A leucine on a helix of the target, a DinB-like domain-containing protein from Bacillales, lies at the heart of this binding site, with a proline to either side and charged residues nearby. The binder is an 89-residue helical minibinder that meets this surface mainly through its fourth helix. All structures here, and all verdicts on whether binding rises, falls or holds, are computed rather than measured.

Target sequence: MLTTTVSELKVLLQSVPRSFLALNPNELVQPRMEGKWSRLQILGHLCDSALHNVSRFVQMQHQTEPLSITPYHQDQWVESQQYVSAPIEEVLNLWISLNQSVIRVLSSMPETGESATCVLPDGSVVTMEWLAQDYVQHLKHHLQQIFGEHHNLGTE

Starting binder: MKYNSKEEKELRKELLELAKEFEEGKISSEELFEKVKELRNKSKVDPEEFDKVVDRFKDLGIKDPQQAKNFISFLILFIMLAIEELKNQ

Folding the sequences together gives this model.
């Protein structure tokens, strides 16, 4: 069951916006170091991740053959979305809305959907449950880049 | 804000206009903070919590148009989250 993954996402949707308000917004828009994304661009990347993964979660439920996962060009997506100059509140609202959609899809799928499979770029075959958990781990990894390694978001 | 209230949309528009007025040199940073505080009663947020957010930005200072935009963005976000918390009580 996807119950653990959905529970973690719900906690993050509650804690991340509050933690975001504690940050200095003038530092959010500056690169962490030369050639690296700003914290705002990292949040934008998490919006892109939610968008691509909700599409995968839907497609996998409706295919007989395992879905072939193709990586997307992360830097091109962050650039094309113009997160570097986007209003801060618009990016956070997008992140909230996309993850609410992820939760809806994961919470409502039948048990047959939970056993659907995909093929990763390295050729390994994984389940819906594995992919959904990998999505959350990637999300938590980048949240540590935004808030710091020891910041408590309520998922441990 | 986008789905629930015409008043919330109007408040967002008024706040964004203040950032634009600062960018255009029509108001000082001190005038920006004063005009923002004049709008606090439209937000339905606890006036003390509203003023606390504004005072944090007064202490940081606003030195250019981007910093004014950042201030307004955080204030809009603060109002949105506070309203959402009231709806869930």
């Amino acid at each position: 069951m996807l119950t653990t993954t959905v529970s973690e996402l719900k906690v993050l949707l509650q804690s991340v916006p509050r933690s975001f308000l504690a940050l200095n917004p003038n530092e959010l828009v500056q690169p962490r170091m030369e050639g690296k994304w700003s914290r705002l661009q990292i949040l934008g990347h998490l919006c892109d991740s939610a968008l691509h993964n909700v599409s995968r979660f839907v497609q996998m439920q409706h295919q007989t053959e395992p879905l072939s996962i193709t990586p997307y060009h992360q830097d091109q997506w962050v650039e094309s979305q113009q997160y570097v100059s986007a209003p801060i509140e618009e990016v956070l609202n997008l992140w909230i809305s996309l993850n609410q959609s992820v939760i809806r899809v994961l919470s409502s799928m039948p048990e047959t959907g939970e056993s659907a499979t995909c093929v990763l770029p390295d050729g390994s075959v994984v389940t819906m449950e594995w992919l959904a958990q990998d999505y959350v781990q990637h999300l938590k990894h980048h949240l540590q880049q935004i808030f710091g390694e020891h910041h408590n978001l309520g998922t441990e | 804000m986008k789905y629930n209230s015409k008043e919330e949309k109007e408040l967002r528009k008024e706040l964004l206009e203040l950032a634009k007025e600062f960018e255009e040199g029509k108001i000082s940073s001190e005038e920006l903070f004063e005009k923002v505080k004049e709008l606090r009663n439209k937000s339905k947020v606890d006036p003390e919590e509203f003023d606390k957010v504004v005072d944090r930005f007064k202490d940081l200072g606003i030195k250019d148009p981007q910093q004014a935009k950042n201030f307004i963005s955080f204030l809009i976000l603060f109002i949105m989250l506070a309203i959402e918390e009231l709806k869930n009580q």

Each mutant is made from the working design, the best binder so far, and compared with it. All changes are in the binder.

## Position 41

Is N41E, which replaces a helix 2 asparagine with no lasting target contact, predicted to strengthen or weaken binding?

Neither: predicted binding stays about the same, and the change is not kept. The glutamate also stays clear of the target, which probably explains why its charge matters little.

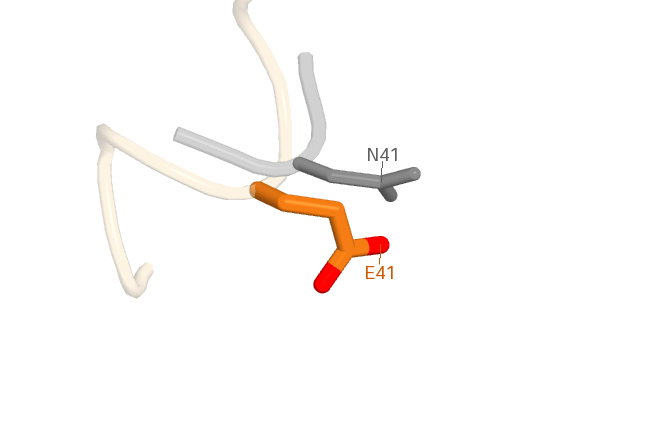
N41E, with the old side chain gray and the new one orange; target residues, blue in close-ups, are too distant to appear here. Only one of the repeated predictions is pictured each time, with dashes for its possible hydrogen bonds; the text counts only contacts that most of the models share.

## Positions 56 and 80

R56 on binder helix 3 hydrogen-bonds to the backbone of target L21, and M80 on helix 4 rests against target N93. What's the verdict on R56F+M80L?

Unfavorable: predicted binding is weaker, and the pair is dropped. The mutant cannot be placed reliably on the target. A phenylalanine side chain cannot supply arginine's hydrogen bond, a plausible cost, though M80L may contribute.

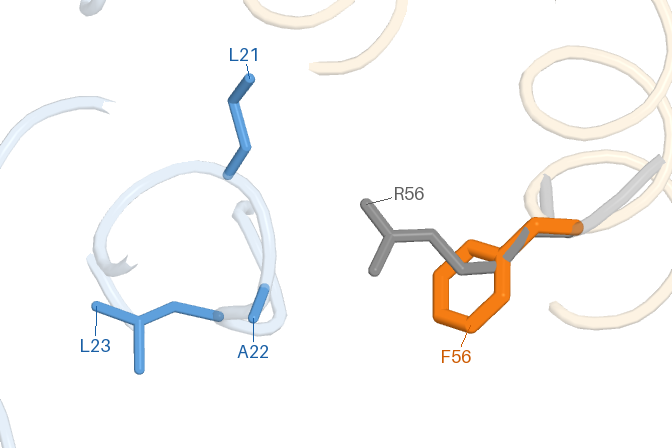
R56F, overlaid on the working design's pose, with target L21, A22 and L23.

## Position 81

L81 on binder helix 4 lies against target P17 and L21. What happens to affinity when L81F is introduced?

Predicted affinity falls sharply, so leucine stays. No dependable binding arrangement emerges. Both residues are hydrophobic, which suggests that the rigid ring fits poorly among the present neighbors.

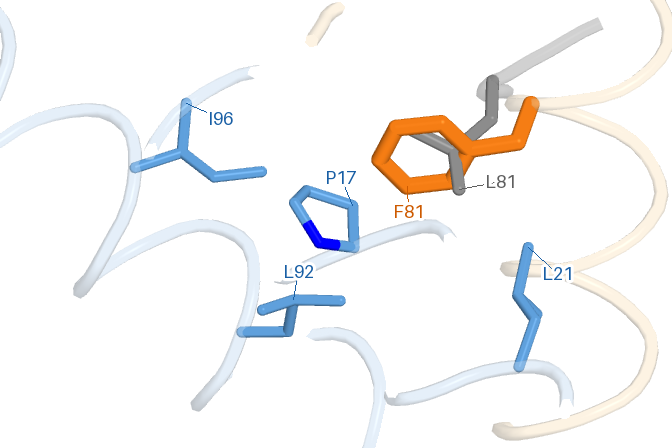
L81F with target P17, L21, L92 and I96.

## Positions 78 and 81

On binder helix 4, F78 touches target L21, while L81 touches both P17 and L21. Does F78L+L81Y improve binding?

No, predicted binding is about the same, and the working design stands. L78 only grazes target L21, while Y81 lies against P17 and R18 and hydrogen-bonds to R18. Binder L60 and L77 gain contacts with target P25 and E89, respectively. Binder R12 loses its salt bridge to E89, Q67 its contact with N26, and F74 its contact with F20.

Gains and losses may cancel. A ring can evidently fit at 81, perhaps because tyrosine adds a hydrogen bond or because the smaller L78 makes room.

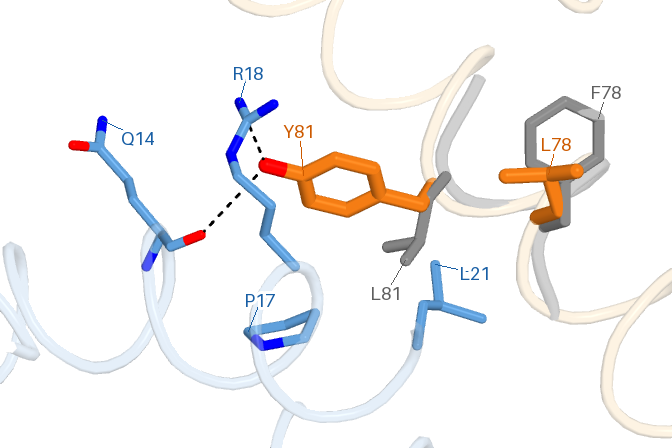
F78L+L81Y with target Q14, P17, R18 and L21.

## Positions 56 and 73

Binder R56 hydrogen-bonds to the target's L21 backbone, and S73 on helix 4 touches and hydrogen-bonds to target E89. Does R56I+S73H bind less or more avidly than the working design?

Far less avidly, by prediction, and it is discarded. Its position on the target is uncertain. Isoleucine gives up the backbone bond and histidine may crowd a space that suits serine, but these effects cannot be separated.

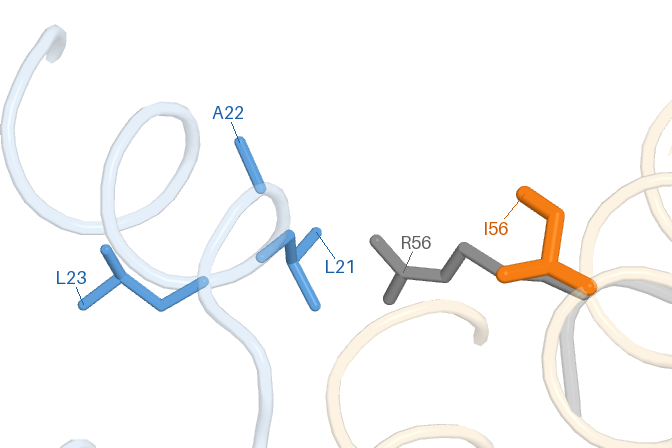
R56I, overlaid on the working design's pose, with target L21, A22 and L23.

## Position 70

N70 on binder helix 4 contacts target P25 and I88 and hydrogen-bonds to N26. What is the impact of N70E on binding strength?

Computed binding strength decreases greatly, and asparagine is retained. With no trustworthy complex to inspect, a likely reason is that glutamate is longer, lacks the amide's hydrogen-bond donor and brings a charge next to nonpolar side chains.

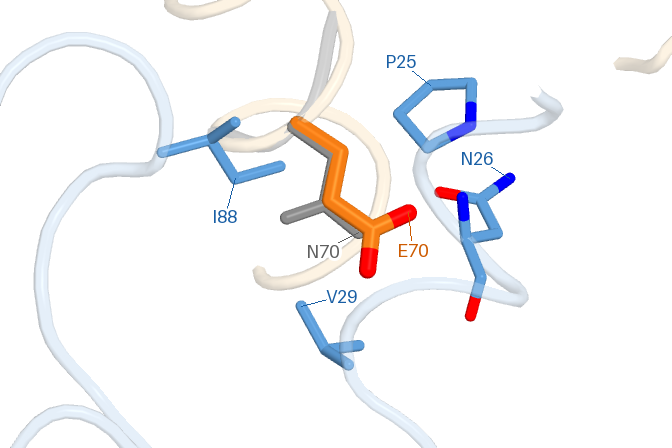
N70E, overlaid on the working design's pose, with target P25, N26, V29 and I88.

## Positions 73 and 74

Binder S73 hydrogen-bonds to target E89, and its neighbor F74 nestles among target F20, L21, P25, L28 and I88. Is S73G+F74Y predicted to strengthen or weaken binding?

It is predicted to weaken it greatly, and neither change is kept. The mutant finds no convincing placement. Glycine may destabilize helix 4, or tyrosine's hydroxyl may sit badly in the hydrophobic patch.

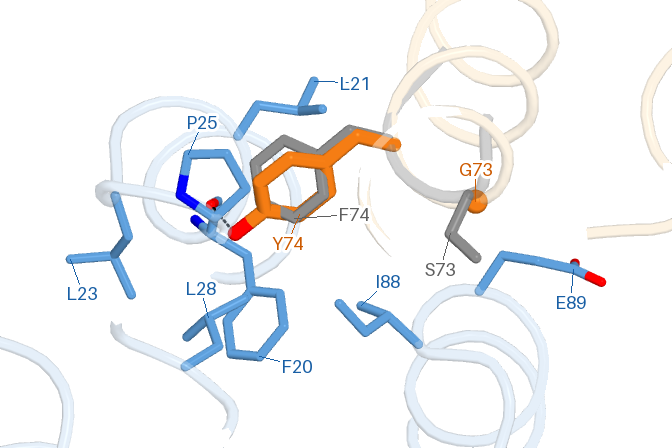
S73G+F74Y with target F20, L21, L23, P25, L28, I88 and E89.

## Positions 74 and 81

Binder F74 occupies that same patch, and L81 covers target P17 and L21. What's the verdict on F74W+L81K?

Unfavorable: modelled binding is weaker, and the mutant is set aside. Its contacts cannot be assigned with confidence. Tryptophan may be too bulky, while lysine would put a positive charge on a nonpolar surface near target R18.

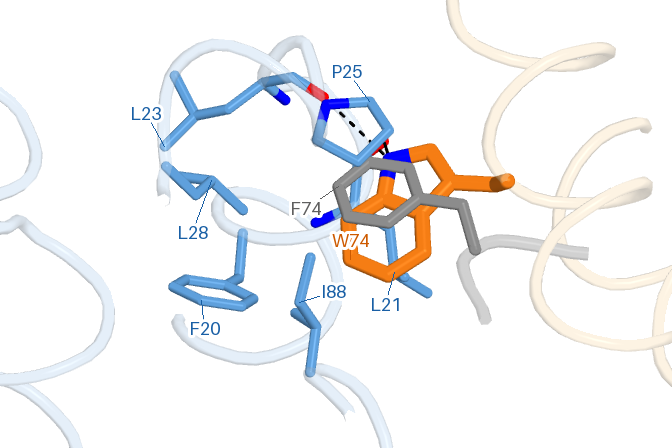
F74W with target F20, L21, L23, P25, L28 and I88.

## Position 57

F57 on binder helix 3 leans on target P25. What happens to affinity with F57M?

Predicted affinity rises, and F57M enters the working design. Methionine touches the same proline, so the contacts alone do not explain the gain. Its flexible chain may settle around the proline more easily than a rigid ring does.

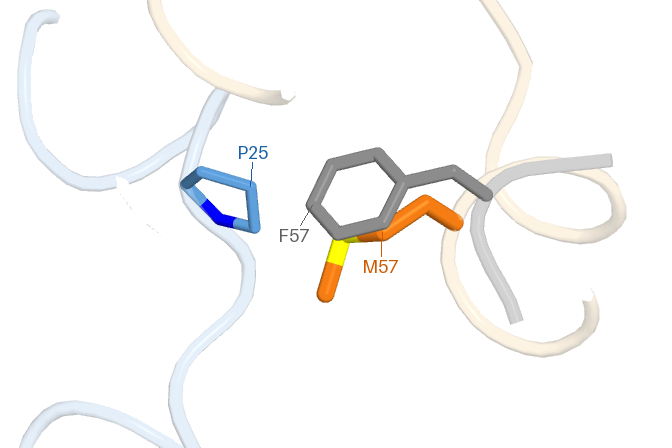
F57M with target P25.

## Positions 1 and 36

M1, in the binder's opening loop, touches target I96, while V36 on helix 2 has no persistent target contact. Does M1L+V36A improve binding?

Yes, an improvement is predicted, and both changes are carried forward. L1 keeps the I96 contact and adds a backbone hydrogen bond with target N93, while A36 stays off the interface. A better-seated chain end could explain the gain, although V36A might act through the binder's fold.

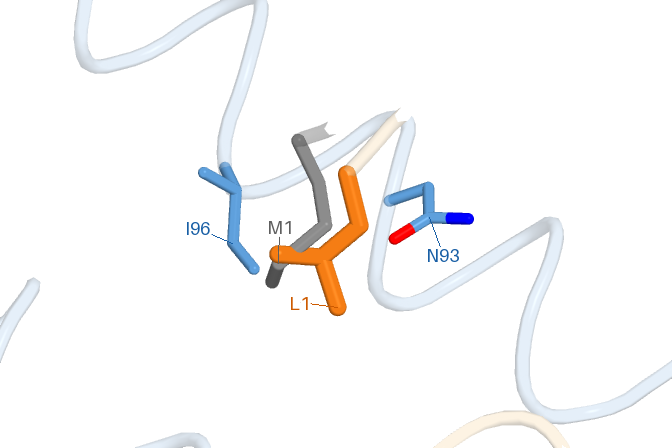
M1L with target N93 and I96.

## Positions 74 and 81 again

In the working design, F74 contacts target F20, L21, L23, P25, L28 and I88, and L81 still meets P17 and L21. Does F74H+L81V bind less or more avidly?

More avidly, according to the prediction, and it becomes the working design. H74 rests on target L21 and P25 and hydrogen-bonds to the L21 backbone, while V81 keeps leucine's partners. Binder L77 now reaches target I88 and E89, and M80 reaches E89. Binder N70 and S73 lose touch with I88, and S73 loses its hydrogen bond to E89.

Histidine may profitably trade some hydrophobic contact for a directed polar bond, and the smaller side chains may let helix 4 reseat. Neither change is tested alone, so the credit belongs to the pair.

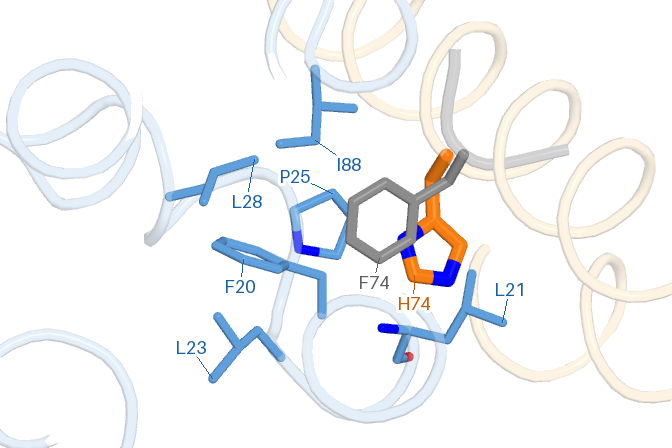
F74H with target F20, L21, L23, P25, L28 and I88.

## Positions 76 and 77

On binder helix 4, I76 touches target E89, and L77 sits among L21, I88, E89 and L92. How does I76N+L77Y affect binding strength?

Predicted strength drops steeply, and the pair is rejected. No clear binding mode remains. Tyrosine may overfill the space that leucine occupies, and asparagine is more polar than isoleucine and less suited to a helix.

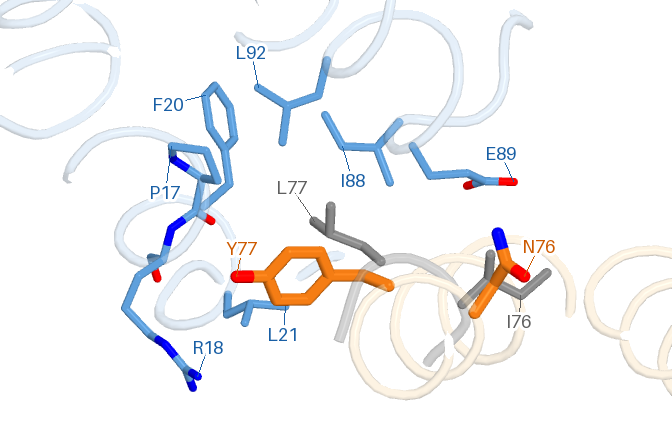
I76N+L77Y, overlaid on the working design's pose, with target residues including L21, I88, E89 and L92.

## Positions 4 and 74

Binder N4 lies in a loop without a regular target partner, while H74 contacts target L21 and P25 and bonds to the L21 backbone. Is N4K+H74K expected to strengthen or weaken binding?

It is expected to weaken it severely, so the working design is unchanged. The mutant's placement is unreliable. H74K is the likelier cause, since a flexible, charged lysine may not reproduce the compact ring's fit, but N4K cannot be excluded.

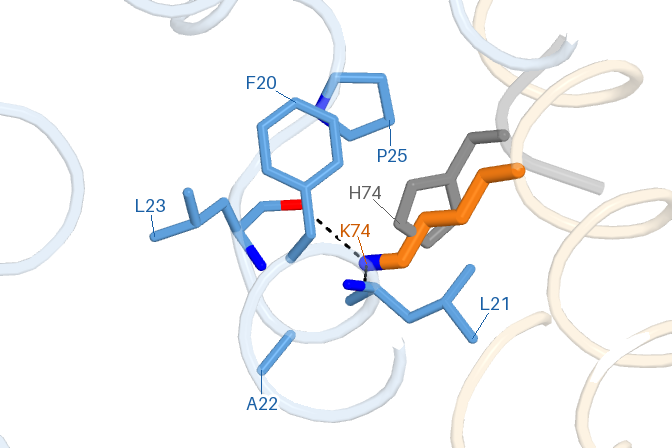
H74K with target F20, L21, A22, L23 and P25.

## Positions 76 and 78

Binder I76 lies against target E89, and F78 against target L21. What's the verdict on I76D+F78E?

Strongly unfavorable: predicted binding is much weaker, and both changes are dropped. The complex is too uncertain to read. Aspartate probably repels E89, and glutamate would replace the hydrophobic cover on L21 with a charge.

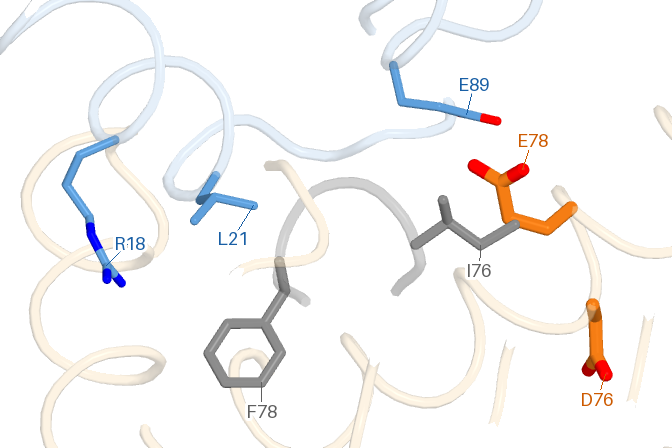
I76D+F78E, overlaid on the working design's pose, with target R18, L21 and E89.

## Positions 1 and 88

Binder L1 touches target I96 and makes a backbone hydrogen bond with N93, while binder N88 on helix 4 has no stable contact. What happens to affinity with L1D+N88E?

Predicted affinity holds roughly steady, and the mutant is not adopted. Neither new residue engages the target consistently. Binder S73 regains its hydrogen bond to target E89, M80 moves from E89 to L92 and N93, and L77 loses L92. The chain-end contacts may be dispensable, or these shifts may compensate for them.

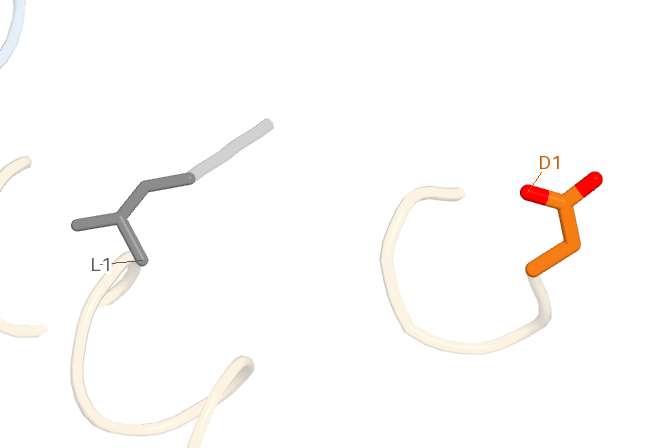
L1D, with the earlier binder overlaid on the mutant's pose and no target residue near enough to draw.

## What the target asks of a binder

The best design carries M1L+V36A+F57M+F74H+L81V. It is predicted to bind far better than the starting binder, and its interface is modelled with confidence.

Final sequence: LKYNSKEEKELRKELLELAKEFEEGKISSEELFEKAKELRNKSKVDPEEFDKVVDRMKDLGIKDPQQAKNFISHLILFIMVAIEELKNQ

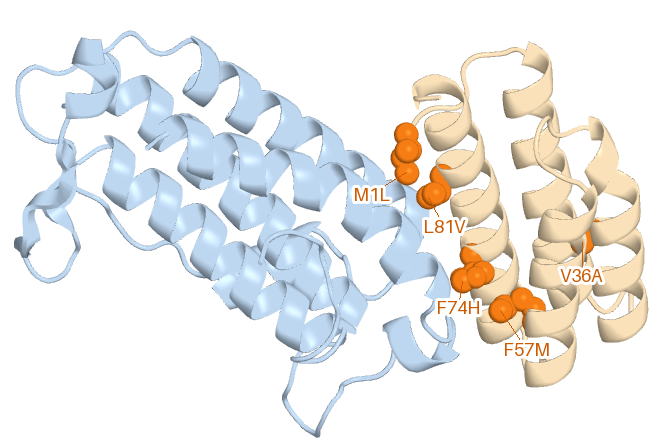
The whole final complex, with the target pale blue, the binder pale orange and side chains that differ from the start as orange spheres.

The predictions favor a helix that covers target L21 and its neighbors with well-fitted, mostly nonpolar side chains: isoleucine at binder position 76, leucine at 77 and phenylalanine at 78. They favor histidine at 74, bonding to the L21 backbone, together with a small valine at 81. On helix 3, methionine at 57 is preferred to phenylalanine against target P25, the only gain traced to a single change.

Polar contacts surround this core. Binder R56 bonds to the backbone of target L21, A22 and L23, and binder N70 to target N26. Binder R12 forms salt bridges with target E89 and E90, and binder E85 with target R18, though neither binder position is varied here.

The predictions disfavor glutamate at 70 and, on its own, phenylalanine at 81. With less certainty, because the changes come in pairs, they also argue against hydrophobic replacements for R56, glycine or histidine at 73, larger rings or lysine at 74, tyrosine at 77, and polar or charged replacements such as asparagine or aspartate at 76, glutamate at 78 and lysine at 81.